# Fitting a small helical binder to a UspA domain-containing protein

The surface our binder covered was largely hydrophobic: a proline- and serine-rich loop running into a short, greasy helix, with a methionine on a strand nearby. It belonged to a UspA domain-containing protein from Bacteroidota, and the binder was a 74-residue miniprotein.

Here is the target: MKKILIPTDFTVKSLILVRETIEQATEEKIQIVLVHGIQPPSSITELLFFSKSKLINSLQTEEFINACKLIKSKYQSRISSMYVDIIMGNNRSYFHNYLTGNQIDEIYFPLNYKMAVKHPLSFDIIHLLKKCPIKSTALDCLQNPVNINAETEQISDLFFTKLQTVNLHEA

And here is the starting design: MSRELLLELFRVVIEMNQEYGFSKKLRKKLIKDIYEIILKNVGGDEEKAKKMFNELAKEVEEEYGVGFEELLKD

A model of the two together, with the target as the first chain:
């Protein structure tokens, strides 16, 4: 079963990448991992009390969690599993080991999208994704038309009314 | 600070470095943090701190099979 890595910034808008990935994927069922980059803590005290699960839980808003549930429900015939993970540090060697160790087959990543900063140690992993040795696909689905308040849009608006807005702006 | 908590500091550095591949700069910083904690624990006595650091480091190295000198190298 194909496992696909998609970057996330824990915003509802970033989850449009999941919809577009599913629509382009040819496989009947896929596994999805949503990955966020976090620099490692720089002090022994912070490291001693580090918990990946607590960090992930603290970054997930109620809106993000609900959007993930809606995507899983809508695409239940296409998604075998979808989960959130973090990678620590931007070292290419460890990123390649992460891909192998987690059996990642493909990457889908956004074009022209600046990831939101949710944590002081957050970083955008796009530069790791662009020079990766496995198959990758670039998606240009988060930019036009520019909506500064896209993160505040209702979940239903993101998944059901998108096309009509685009036609109006071309006039 | 208990001896077991001091040992845990060494363990977390080894375990997290094995999982995430810390930079040499970060590894040196974390080991320096451990030494500074030990130094404070012995009232600033550098000879006692060095002796305790080496004793605890050796115990954890035997447990994990990984030397702290290797963590400090390139």
């Amino acid at each position: 079963m194909k496992k696909i890595l998609i970057p996330t910034d824990f915003t509802v808008k970033s989850l449009i990448l999941v919809r577009e990935t599913i629509e382009q994927a040819t496989e009947e069922k896929i596994q999805i991992v949503l990955v966020h980059g976090i620099q490692p803590p720089s002090s022994i005290t912070e490291l001693l009390f580090f918990s990946k699960s607590k960090l992930i839980n603290s970054l997930q808003t109620e809106e993000f969690i609900n959007a993930c549930k809606l995507i899983k429900s809508k695409y239940q015939s296409r998604i075998s599993s979808m989960y959130v993970d973090i990678i620590m540090g931007n070292n290419r060697s460890y990123f390649h080991n992460y891909l192998t160790g987690n059996q990642i087959d493909e990457i889908y990543f956004p074009l022209n999208y600046k990831m939101a900063v949710k944590h002081p140690l957050s970083f955008d992993i796009i530069h790791l994704l662009k020079k990766c040795p496995i198959k990758s696909t670039a998606l240009d689905c988060l930019q036009n038309p520019v909506n500064i308040n896209a993160e505040t849009e209702q979940i239903s608006d993101l998944f059901f009314t998108k096309l009509q807005t685009v036609n109006l702006h071309e006039a | 600070m208990s001896r077991e908590l001091l040992l845990e500091l060494f363990r977390v550095v080894i375990e997290m470095n094995q999982e995430y591949g810390f930079s040499k700069k970060l590894r040196k910083k974390l080991i320096k943090d451990i030494y500074e904690i030990i130094l404070k624990n012995v009232g600033g006595d550098e000879e006692k701190a060095k002796k305790m650091f080496n004793e605890l480091a050796k115990e954890v190295e035997e447990e994990y099979g990984v030397g702290f000198e290797e963590l400090l190298k390139d």

The binder's first helix laid L9, V12 and M16 across target I44, L47, L48 and F50, while its second helix followed the target from P40 to L47. Every structure and binding change you will see was computed, and none was measured.

## 1. K29→Y

For K29→Y, the predicted outcome was a large loss of affinity. This lysine, on the binder's second helix, had donated a hydrogen bond to the backbone of target S42. With tyrosine, no reliable complex emerged. Perhaps a stiff ring could not reach the backbone as the flexible lysine had.

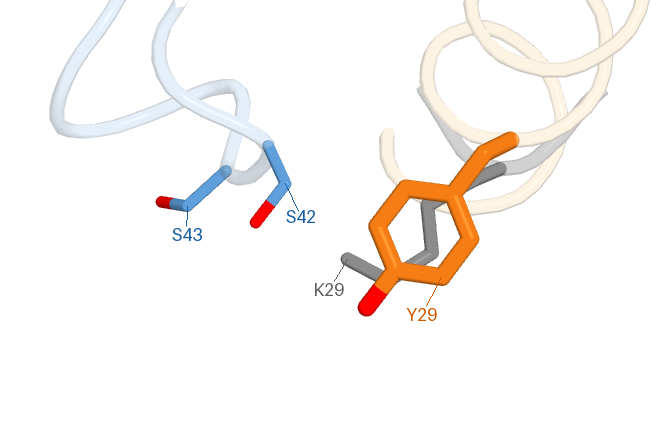
K29→Y beside target S42 and S43, with the old side chain in gray, the new one in orange and target residues in blue. These views use one predicted model apiece and draw its polar contacts as dashes; a bond that most other predictions lack is treated as absent in the text.

## 2. L30→F

The modelled interaction was essentially unaffected by L30→F. Next along the same helix, the leucine had rested against target S43, I44 and L47. Phenylalanine kept all three and added S42, which binder K29 now also leaned on, while binder L9 lost touch with I44. There seemed to be room for a ring, but no reward for bulk alone, and we kept leucine.

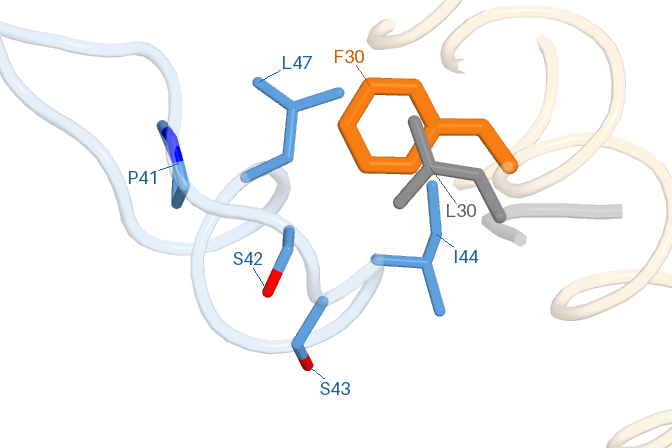
L30→F with target S42, S43, I44 and L47.

## 3. E8→R

Carrying E8→R, the binder was predicted to bind better, and it became the running best. Both residues at this first-helix position only grazed target L48, so the contacts did not explain the gain. Reversing the charge may have improved the wider electrostatics.

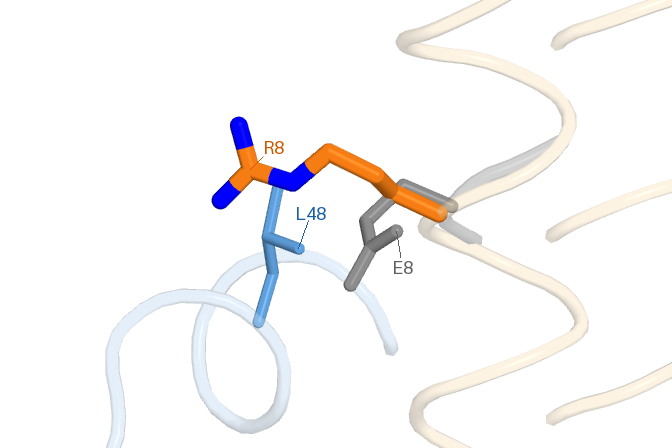
E8→R next to target L48.

## 4. I34→L

For I34→L, the prediction was a loss of affinity. Either isomer, on the second helix, lay against target I44. But binder D33 lost its hydrogen bond to the I44 backbone and binder L30 left S43, although binder Y20 gained a backbone hydrogen bond with target G89. Moving a side-chain branch may have been enough to unseat the helix.

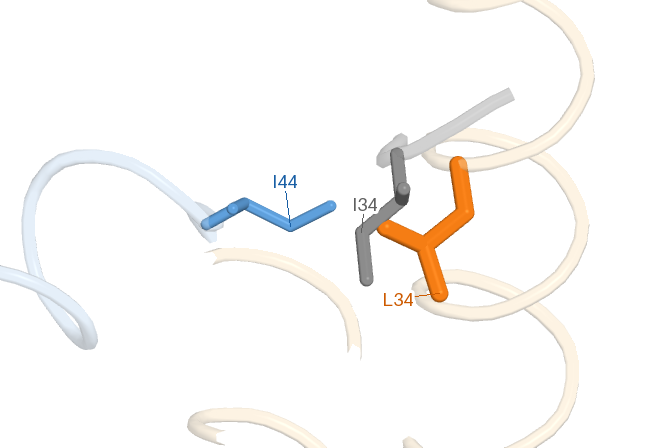
I34→L against target I44.

## 5. L9→V

The computed interaction hardly changed with L9→V. Valine still reached target I44 and L48 from the first helix. Binder D33 and I34 both let go of I44, while binder I37 moved onto it and the Y20 bond to target G89 appeared again. These shifts may have cancelled out, and leucine stayed.

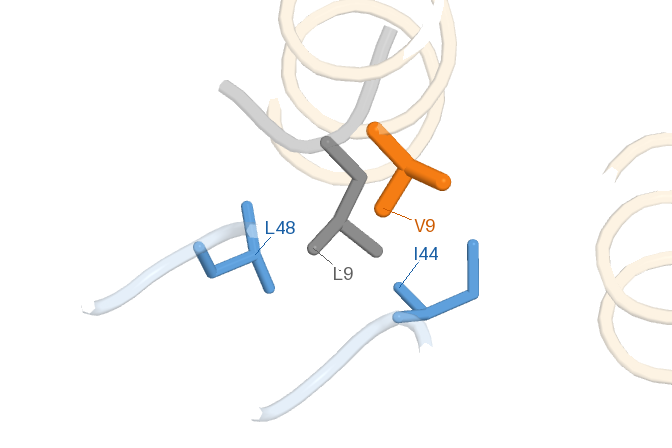
L9→V with target I44 and L48.

## 6. L26→F

With L26→F, predicted binding was weaker than in the running best. The leucine, early in the second helix, had sat on target P40. Phenylalanine spread over P41 and S42 as well, but binder L30 lost its contact with S43. The larger ring may have propped the helix away from the loop.

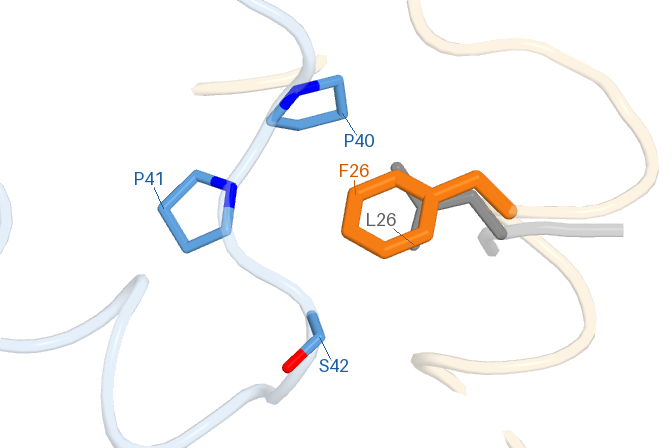
L26→F beside target P40, P41 and S42.

## 7. L30→T

For L30→T, we saw a steep fall in predicted affinity. Leucine's contacts with target S43, I44 and L47 gave way to an uncertain binding mode. Threonine is short, polar and less suited to helices, and it probably left unfilled a space that leucine and phenylalanine could both occupy.

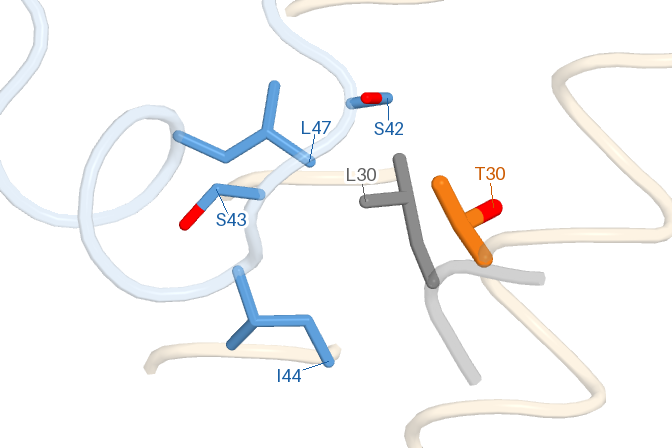
L30→T with target S42, S43, I44 and L47.

## 8. L26→D

The modelled interaction suffered badly under L26→D. Where leucine had covered target P40, aspartate only brushed it. A proline ring offers a carboxylate nothing to bond with. Taken with the phenylalanine result, this suggested that the position needed a medium-sized hydrophobic side chain.

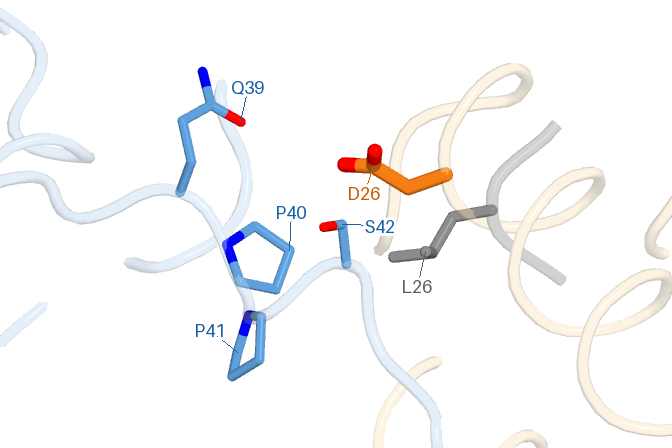
L26→D near target Q39, P40, P41 and S42.

## 9. K29→F

Carrying K29→F, the binder was expected to bind far more weakly. Phenylalanine has no side-chain donor to replace lysine's bond to the target S42 backbone, and the binder found no dependable placement. Both rings tried here pointed to the value of a long, flexible donor.

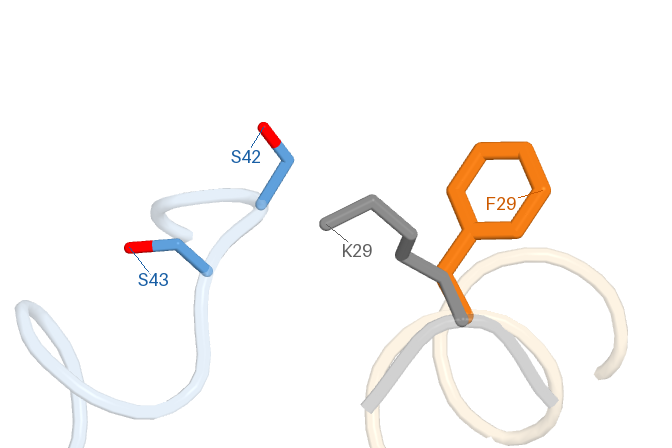
K29→F beside target S42 and S43.

## 10. V12→Y

For V12→Y, the computed result was a large drop in affinity. Like valine, tyrosine met target L47 and L48 from the first helix. It even added a hydrogen bond to the L47 backbone, and binder Y20 bonded to target G89. The contacts alone did not account for the loss, though the big ring may have crowded a snug site.

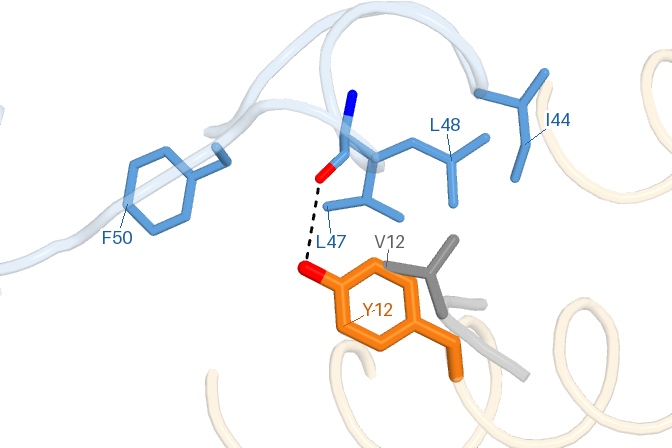
V12→Y among target I44, L47, L48 and F50.

## 11. L30→E

The predicted interaction deteriorated sharply with L30→E, and no trustworthy complex formed. Glutamate put a charge where leucine had nestled against target S43, I44 and L47. Burying a carboxylate beside those hydrophobic side chains would probably cost too much lost hydration.

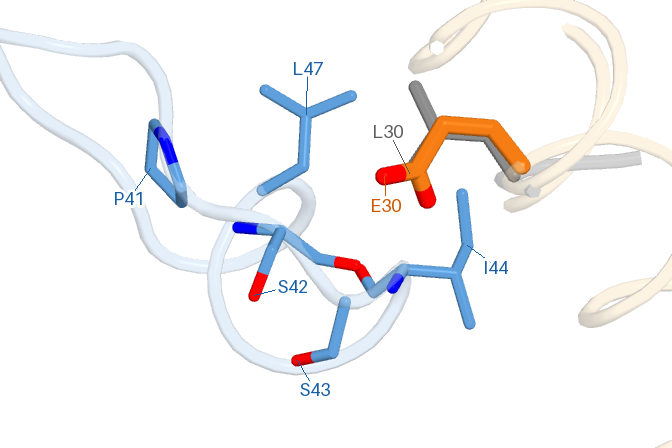
L30→E, laid onto the earlier design's pose, with target P41, S42, S43, I44 and L47.

## 12. F22→H

With F22→H, modelled binding fell far below the running best. From the loop between the binder's helices, phenylalanine had bridged target P40, L47 and M88. Histidine left the docking uncertain. Its smaller, more polar ring was presumably a poor partner for three nonpolar residues.

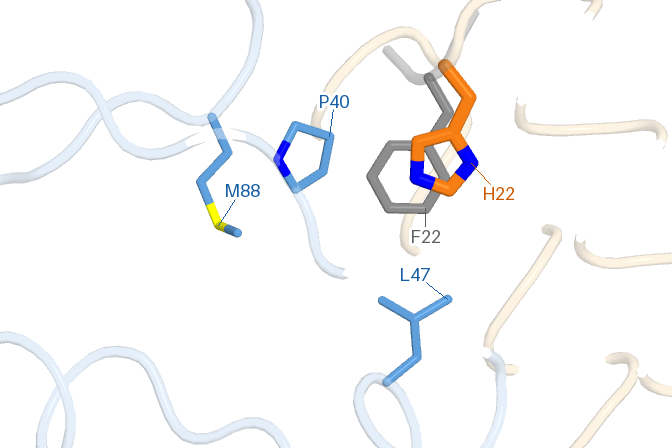
F22→H among target P40, L47 and M88.

## 13. D33→Y

For D33→Y, the forecast was a heavy loss of affinity. This second-helix aspartate had touched target I44 and hydrogen-bonded to its backbone, and the tyrosine variant could not be placed with confidence. A short carboxylate is well suited to an exposed amide near the start of a helix. Since L9→V had shed that bond harmlessly, tyrosine's bulk probably mattered too.

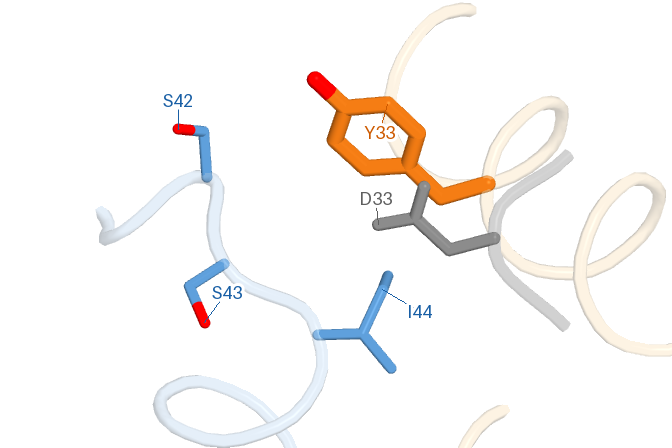
D33→Y beside target S42, S43 and I44.

## 14. Y20→K

The computed interaction suffered severely with Y20→K. At the end of the first helix, tyrosine had lain against target M88, whereas lysine gave no convincing bound arrangement. Methionine packs well against broad aromatic rings, and a thin, charged chain was probably no substitute.

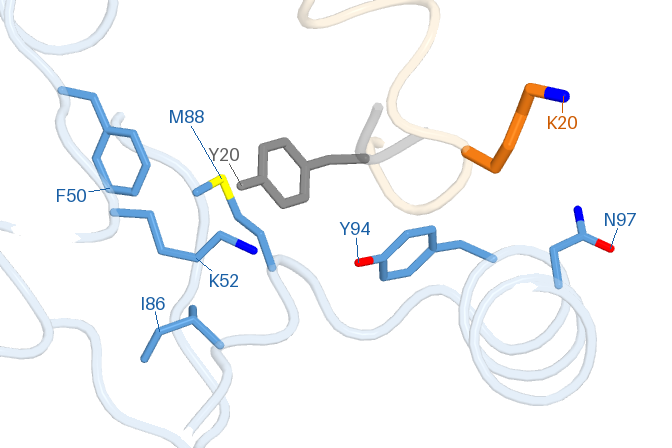
Y20→K, laid onto the earlier design's pose, with target F50, K52, M88 and Y94.

## 15. L30→Y

Carrying L30→Y, the binder improved in predicted binding and became the running best, with R8 retained. Tyrosine preserved leucine's contacts with target S43, I44 and L47 and added a hydrogen bond to the backbone of P41. Because phenylalanine had been neutral, the hydroxyl was the likely source of the gain. Unlike threonine or glutamate, tyrosine could supply a polar tip while still filling the hydrophobic space.

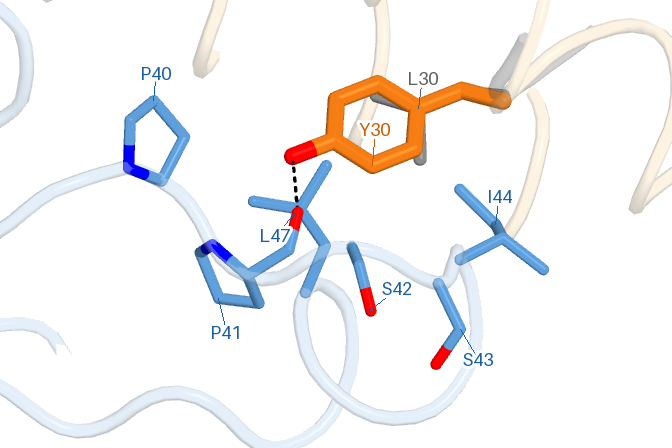
L30→Y with target P41, S42, S43, I44 and L47.

## 16. G21→L

For G21→L, the predicted outcome was a gain of affinity, and we carried it forward. The glycine, in the binder's connecting loop, had offered only a backbone hydrogen bond to target N91. Leucine kept that bond and settled against N91, S93 and Y94. It apparently extended the interface onto surface that glycine could not cover.

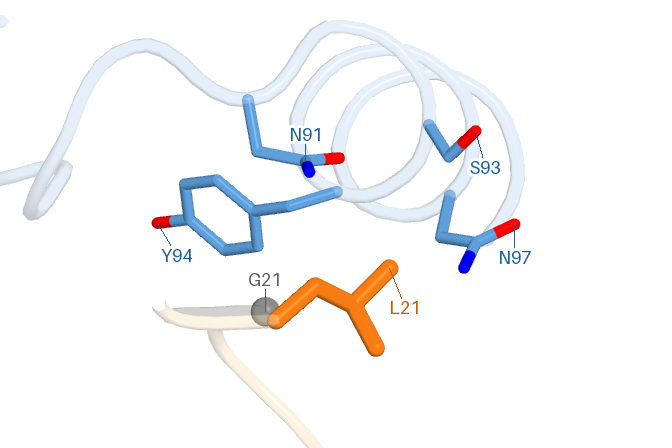
G21→L against target N91, S93 and Y94.

## 17. Y20→H

The modelled interaction was much weakened by Y20→H. Tyrosine by now touched both target M88 and Y94. Histidine kept Y94 and made a backbone hydrogen bond to N91, but gave up M88. Binder L21 moved onto that methionine, while binder F22 left it and binder I34 left target I44. As with lysine, losing the large ring on M88 seemed to be the problem, so tyrosine stayed.

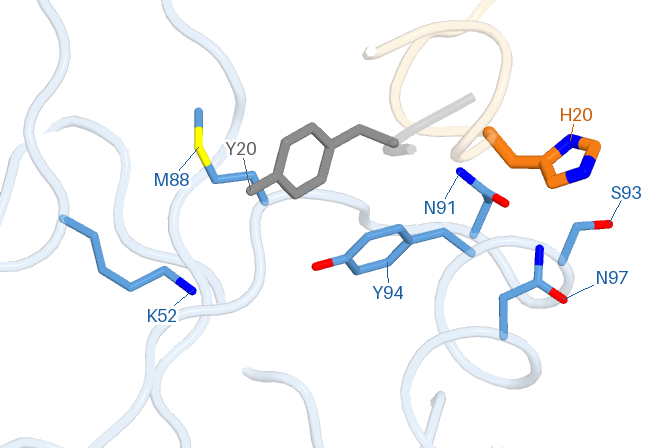
Y20→H near target M88, N91, S93 and Y94.

## What this target asked of a binder

The best design overall combined E8→R + G21→L + L30→Y. It was predicted to bind far better than the start, with a confidently modelled interface in which R8 now rested on target L48.

Its sequence was: MSRELLLRLFRVVIEMNQEYLFSKKLRKKYIKDIYEIILKNVGGDEEKAKKMFNELAKEVEEEYGVGFEELLKD

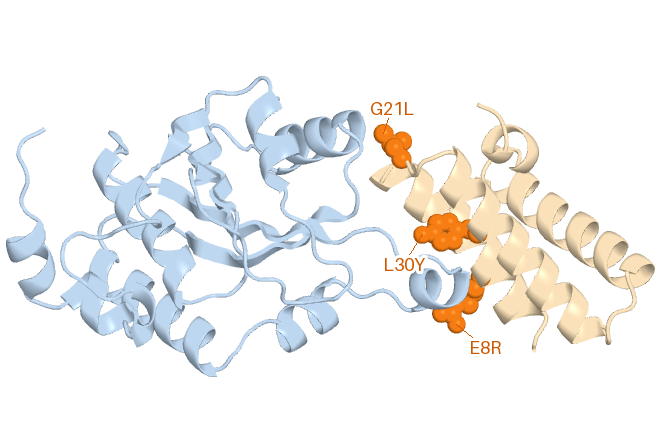
The whole final complex, with the target in pale blue, the binder in pale orange and the side chains that differ from the start as orange spheres.

The predictions favored a closely fitted hydrophobic cover over target I44, L47, L48 and F50, supplied by binder L9, V12, V13, M16 and I34. Position 9 tolerated valine, position 12 did better small, and position 34 preferred isoleucine to leucine. Around target P40 and M88, they favored leucine at binder position 26 and large aromatic rings at 20 and 22. Leucine at 21 extended the cover to target Y94, and arginine beat glutamate at 8.

Along the target's exposed backbone, the predictions favored polar groups of the right reach: binder Y30 for P41, K29 for S42 and D33 for I44. They argued against rings at 12, 26, 29 and 33, and against smaller polar or charged residues at 20, 22, 26 and 30. Extra contacts alone were no guarantee of better predicted binding: the additions that helped left the existing fit intact.